Binding a Bifidobacteriaceae antitoxin domain protein with a minibinder

Our target was a protein from Bifidobacteriaceae, annotated as the antitoxin component of a toxin-antitoxin system, and the sequence may cover just one domain. The site was a mostly helical surface where acidic side chains lay among hydrophobic ones.

Here is the target: MSKSNKTNDMVHVAAIRKYLRTAEKFITNVNFDEFTQDEEKQYAVAHAIEQAGENVKKLSTSFRKNVNNVEWREIAGMRDCIVHNYEGIDLEILYFSVKQDSKKVIEILTEYIDKNKEFYNDDLVDFTRVNKPID

And here is the 91-residue starting binder: MSDEEIIEIAKRPPSEIVEAFSEYARTQSTLSALYFYIVIRKSFDARLEEAKGELSEEELEELRAEYRGTLREMRRVHRRYAEEKERAEAQ

Backbone model:
């Protein structure tokens, strides 16, 4: 039960961090004017943001309540800047949001992974060999 | 801030929307401000769709232009605070 749920949520946490790191990577050392002229980077960031949002939606409700220092709703909503991009201008608000806030979210997710990585390893080792009969 | 609270703000005059957004963007994360902007934009889109049965084409275009101007001001404010935060972090 809880081990299976934590394993499922961990898959999505890891994916969210991966995609946010990807978005940050494509924005690092690129000013906004350069970003608007680079469609490959725009597409890569858009894909990463969409995938991060999809993984947020797959997190359990209890997980999101327990890890409440992450702006889950807001992360999931970022893709809407892409779908309803009025004249390319909504890329501006997306760029500056990723540039300013992605590192903080990545840090929070990294701390979670590190804390539960250790717990996960302990649980795997500790499912023992009780010498009792199965019954 | 709940979606419902933002939706209610979207019904106010443009100057009040921008003022509420500016205070929020100043005090909250750029990601939270982006979300506020998205909900306002969606609310504007929904209102324009409803208005098709109520307003003339000329009135619709005036409303659309008003909404476009409001969103432009919000993006300007958001970028300003994002750049200020970036400069503050670089120092």
């Amino acid at each position: 039960m809880s081990k299976s749920n934590k394993t499922n949520d961990m898959v999505h946490v890891a994916a969210i961090r991966k995609y946010l790191r990807t978005a940050e990577k494509f924005i690092t050392n690129v000013n906004f004017d350069e970003f608007t002229q680079d469609e490959e980077k725009q597409y890569a960031v858009a894909h990463a943001i969409e995938q991060a949002g999809e993984n947020v939606k797959k997190l359990s409700t209890s997980f999101r309540k327990n890890v409440n220092n992450v702006e889950w709703r807001e992360i999931a909503g970022m893709r809407d800047c892409i779908v309803h991009n009025y004249e390319g201008i909504d890329l501006e608000i997306l760029y500056f949001s990723v540039k300013q806030d992605s590192k903080k979210v990545i840090e929070i997710l990294t701390e979670y992974i590190d804390k539960n990585k250790e717990f996960y390893n302990d649980d795997l080792v500790d499912f023992t060999r009780v010498n009792k009969p199965i019954d | 801030m709940s979606d419902e609270e933002i939706i209610e703000i979207a019904k106010r005059p443009p100057s009040e929307i921008v003022e509420a957004f500016s205070e929020y963007a100043r005090t909250q994360s750029t990601l939270s401000a982006l979300y506020f902007y998205i909900v306002i934009r969606k609310s504007f889109d929904a209102r324009l769709e409803e208005a098709k049965g109520e307003l003339s084409e000329e009135e619709l275009e005036e409303l659309r232009a008003e909404y476009r101007g409001t969103l432009r001001e919000m993006r300007r404010v958001h970028r300003r605070y994002a750049e200020e935060k970036e400069r503050a972090e670089a120092q």

Every structure and change in binding I describe was computed, not measured. A script made each mutant from the best design so far, which I'll call the incumbent.

Introduced into the binder, R79H compromised predicted affinity. On helix 4, Arg79 had rested against target Phe96 and formed a salt bridge with target Glu92. Histidine, shorter and mostly neutral, kept only the aromatic contact, so the missing charge pair probably mattered.

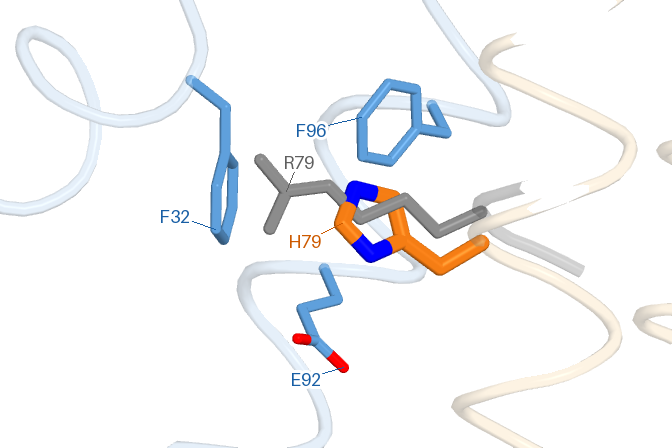
R79H is shown with the old side chain gray, the new one orange, and target Phe32, Glu92 and Phe96 blue. The close-ups each come from a single predicted structure, whose polar contacts are dashed; the text follows the consensus of the predictions, so the two can differ.

E83P on the binder sent predicted binding down. Glu83 had also leaned on target Phe96, whereas proline made no lasting contact. Proline may have distorted helix 4 too, since binder His78 came away from target Ile93.

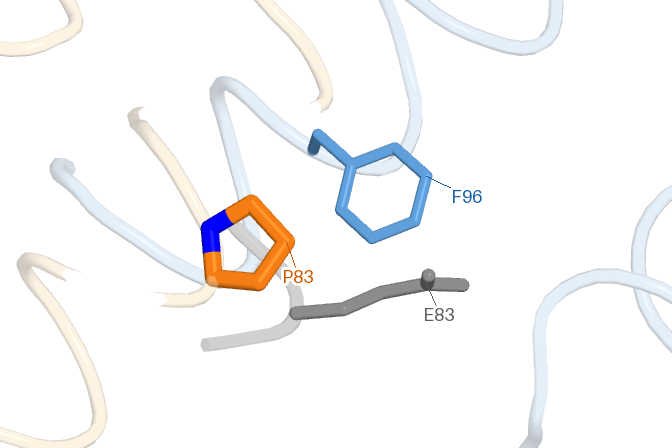
E83P is shown beside target Phe96.

The L31V mutant was predicted to bind far less avidly than the incumbent. Leu31, early in helix 3, had nestled among target Glu71, Glu74, Met78 and Asp101. The mutant could not be placed reliably, so I can only infer that valine was too short or suited the helix poorly.

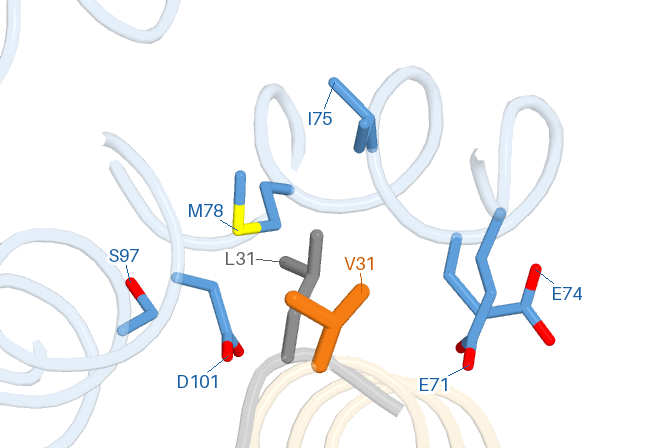
L31V is shown among target Glu71, Glu74, Met78 and Asp101.

When Y37H went into the binder, predicted affinity fell sharply. Tyr37, on helix 3, had touched target Ile93 and hydrogen-bonded to target Asp90. Histidine retained the first contact but lost the second, presumably lacking the reach of tyrosine's hydroxyl.

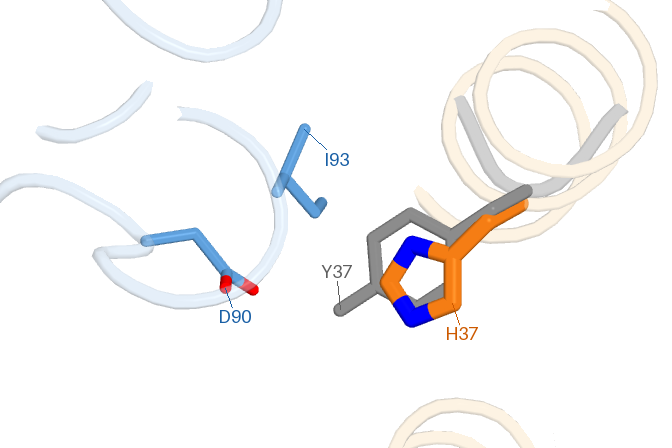
Y37H is shown with target Asp90 and Ile93.

With L31P+E86K, modelled binding weakened greatly, and no dependable complex emerged. Proline lacks the amide hydrogen that binder Leu31 probably offered target Asp101. On helix 4, lysine reversed the charge of Glu86, which had paired with target Lys99. Either swap could have been responsible.

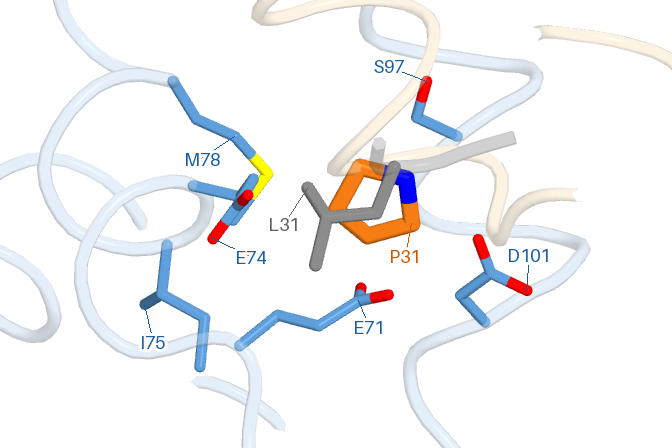
L31P is laid onto the earlier design's pose, near target Glu71, Glu74, Met78 and Asp101.

L31F was worth a look, because it improved predicted binding. Phenylalanine kept the backbone hydrogen bond to target Asp101 and the contact with target Met78, while exchanging the target's Glu71 and Glu74 for Ile75, Ser97, Ser102 and Val105. Those more hydrophobic surroundings plausibly suited the ring. This mutant became the incumbent.

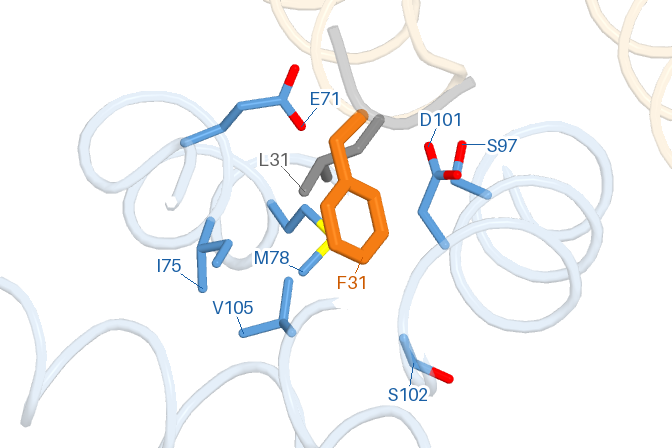
L31F is shown among target Ile75, Met78, Ser97, Asp101, Ser102 and Val105.

Introduced together, F31H+E89R severely compromised predicted affinity and left the binder's placement uncertain. A polar histidine may have fitted poorly beside target Ile75 and Met78. But Glu89, on helix 4, had hydrogen-bonded to target Gln100, so I cannot separate the swaps.

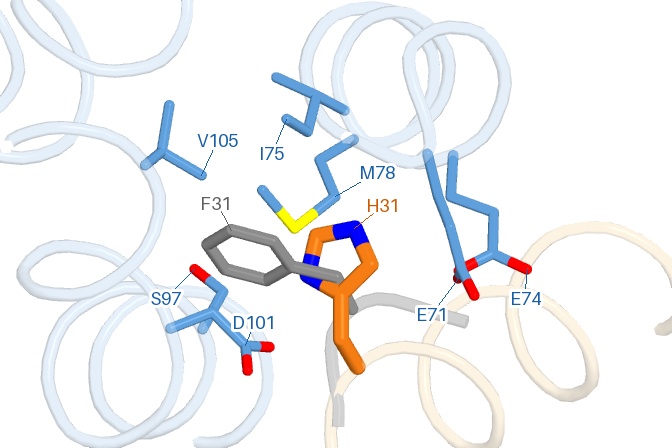
F31H is shown with target Ile75, Met78, Asp101 and Val105.

E83D+E89L on the binder took computed binding far below the incumbent's. The shorter Asp83 only grazed target Phe96, and Leu89 could not supply the hydrogen bond to target Gln100. Binder Thr30 also lost its bonding to target Ser97, so the cost may have been shared.

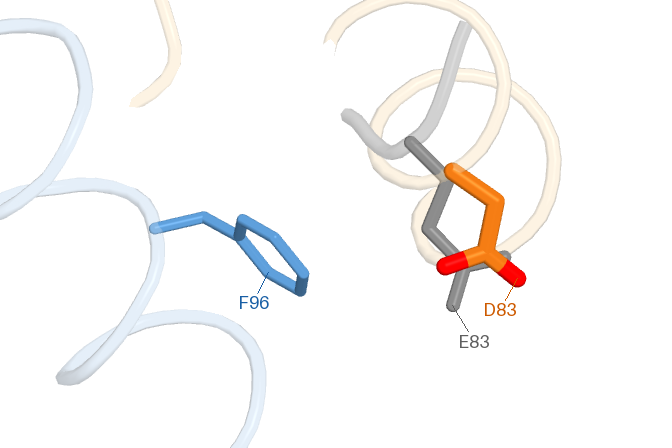
E83D is shown by target Phe96, with the old binder laid onto the new pose.

The L34S+R41K mutant was expected to bind more avidly, and it became the incumbent, with Phe31 retained. On helix 3, Ser34 gave up leucine's packing against target Met78, Cys81 and Ile93 but hydrogen-bonded to target Ser97. Lys41 kept the salt bridge to target Asp90 while losing arginine's bond to the backbone of target Asp80. Binder Ile38 now reached target Met78, perhaps compensating for the smaller serine. Neither swap was tested alone.

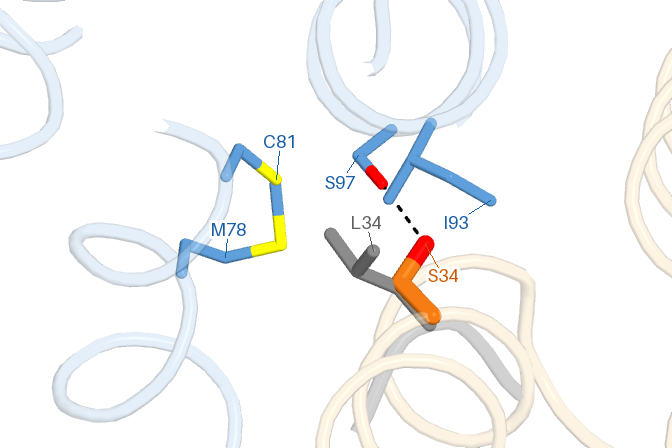
L34S is shown with target Met78, Cys81, Ile93 and Ser97.

When R68M went in, predicted affinity held, and the incumbent stayed. Arg68, on helix 4, had only brushed target Glu87. Methionine settled against both that residue and target Tyr86, but the extra packing brought no evident benefit.

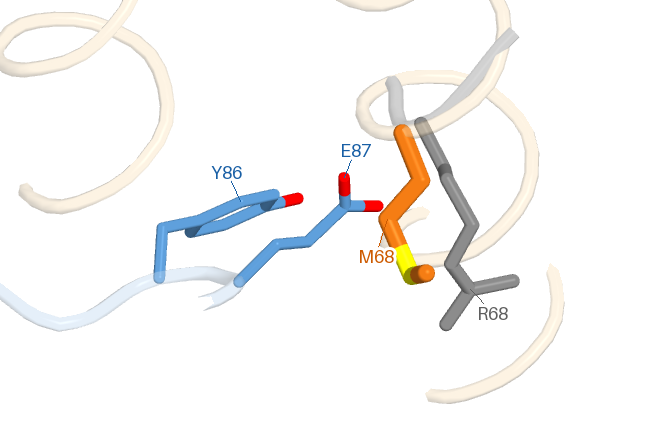
R68M is shown beside target Tyr86 and Glu87.

With K85E+E89D, predicted binding weakened. Both positions, late in helix 4, had been at the fringe of target Gln100, and Asp89 remained there. Glu85, however, put a negative charge near target Asp101, making repulsion a plausible explanation.

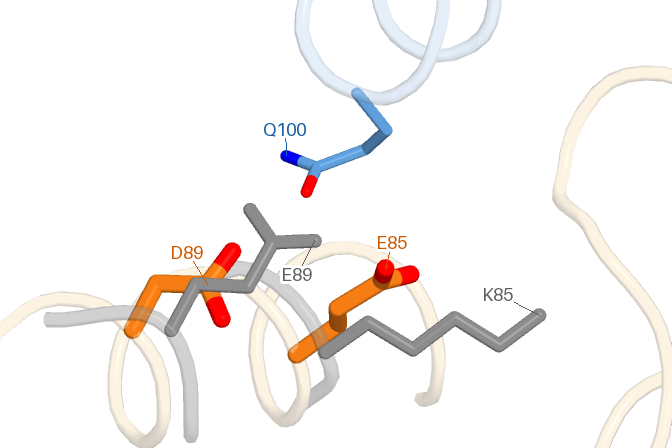
K85E+E89D is shown near target Gln100.

T30Q was worth a look, because it rearranged contacts without appreciably moving predicted binding. At the start of helix 3, glutamine lost threonine's contact with target Phe96 and gained a backbone hydrogen bond to target Ser97. Gains and losses elsewhere apparently balanced too, and the swap was not kept.

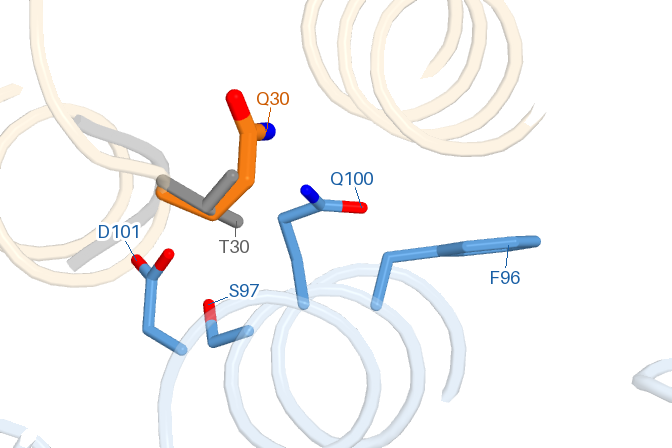
T30Q is shown with target Phe96, Ser97, Gln100 and Asp101.

Introduced into the binder, F31Y+R75N gave a much poorer predicted affinity. Tyr31 preserved the ring's contacts and added a hydrogen bond to target Ser102. On helix 4, Asn75 lost arginine's salt bridges to target Asp90 and Glu92. That loss, the cost of burying a hydroxyl, or both might explain the drop.

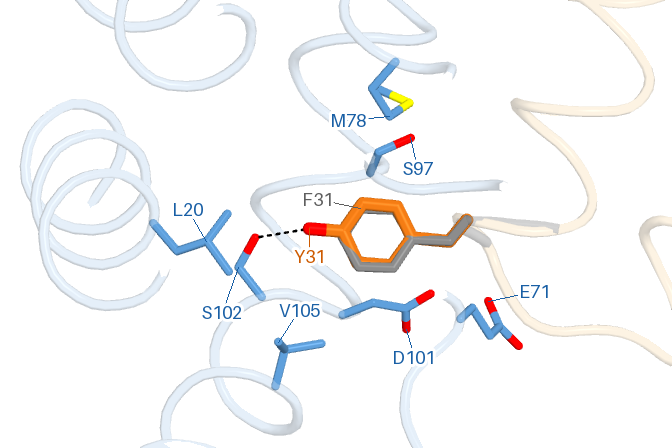
F31Y is shown among target Met78, Ser97, Asp101 and Ser102.

F31L+R75A on the binder left computed binding about flat, so the incumbent stood. Leu31 returned to target Glu71 and Glu74, while Ala75 scarcely reached target Glu92. The same salt bridges had vanished here, suggesting that their loss alone did not explain the previous mutant.

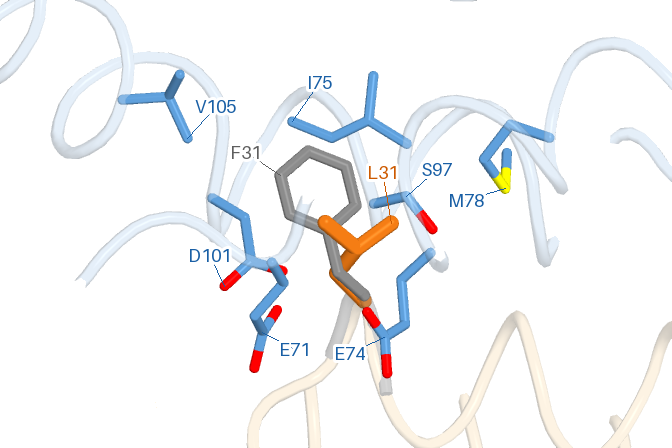
F31L is shown with target Glu71, Glu74, Ile75, Met78 and Asp101.

The F31L+D45E mutant was predicted to bind more avidly, and it took over as incumbent. Leu31 again traded target Ile75 and Ser97 for target Glu71 and Glu74. On helix 3, Asp45 had hydrogen-bonded to target Asn85, whereas Glu45 merely skimmed target His84. These contacts don't explain the gain, especially as phenylalanine had beaten leucine earlier, and D45E was never tried alone.

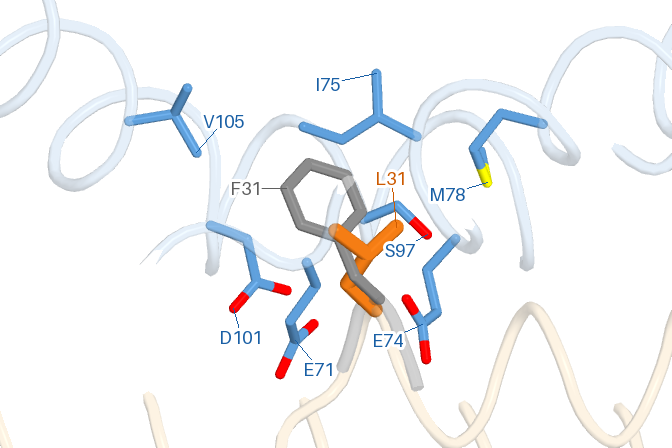
F31L is shown among target Glu71, Glu74, Ile75, Met78, Ser97 and Asp101.

When S32K went in, modelled affinity held. Ser32, on helix 3, had hydrogen-bonded to target Glu71. Lysine instead lay against target Glu71 and Glu74 without forming a salt bridge, apparently an even exchange, and serine stayed.

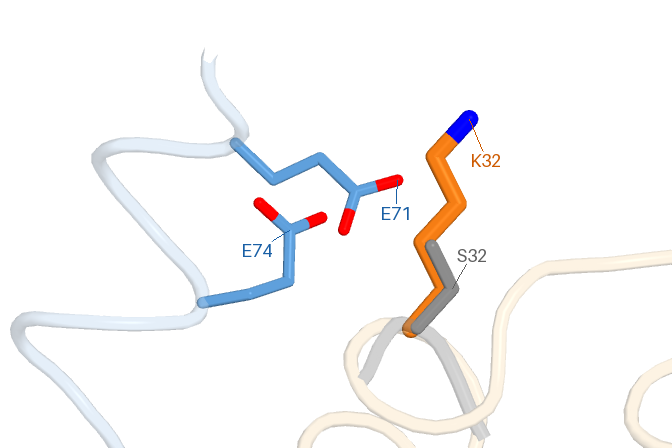
S32K is shown beside target Glu71 and Glu74.

The best design overall therefore carried L34S+R41K+D45E, with leucine restored at position 31. Its interface was confidently modelled, and its predicted binding was far better than the starting binder's.

Here is its sequence: MSDEEIIEIAKRPPSEIVEAFSEYARTQSTLSASYFYIVIKKSFEARLEEAKGELSEEELEELRAEYRGTLREMRRVHRRYAEEKERAEAQ

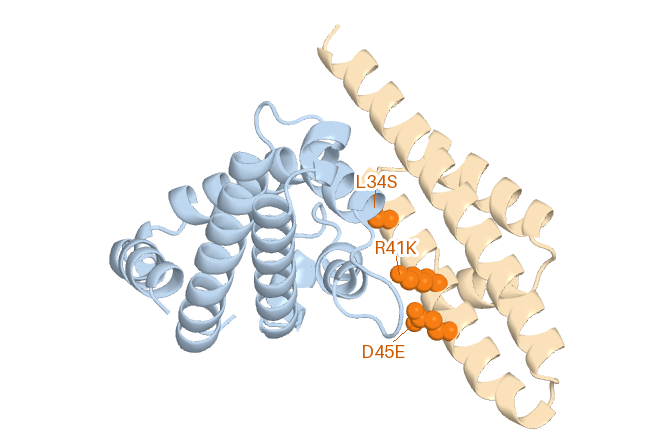
The final complex is shown with the target pale blue, the binder pale orange, and the side chains changed by L34S+R41K+D45E as orange spheres.

So what did this target want? On binder helix 3, the predictions favored leucine or phenylalanine at 31, against target Met78 and with a backbone bond to target Asp101. They favored tyrosine at 37, reaching target Asp90, and the pairing of a small hydroxyl at 34 with lysine at 41, facing target Ser97 and Asp90 respectively. Glutamate at 45 was favored in company with Leu31.

On helix 4, they favored long side chains, Arg79 and Glu83, against target Phe96, with the arginine also reaching an acidic partner, target Asp33 in the final complex. Binder positions 30, 32 and 68 tolerated the swaps tried. The predictions argued against valine at 31, histidine at 37 or 79, and proline at 83. Less certainly, because those swaps came in pairs, they discouraged proline or polar rings at 31, a shorter acid at 83, and a negative charge at 85 near target Asp101.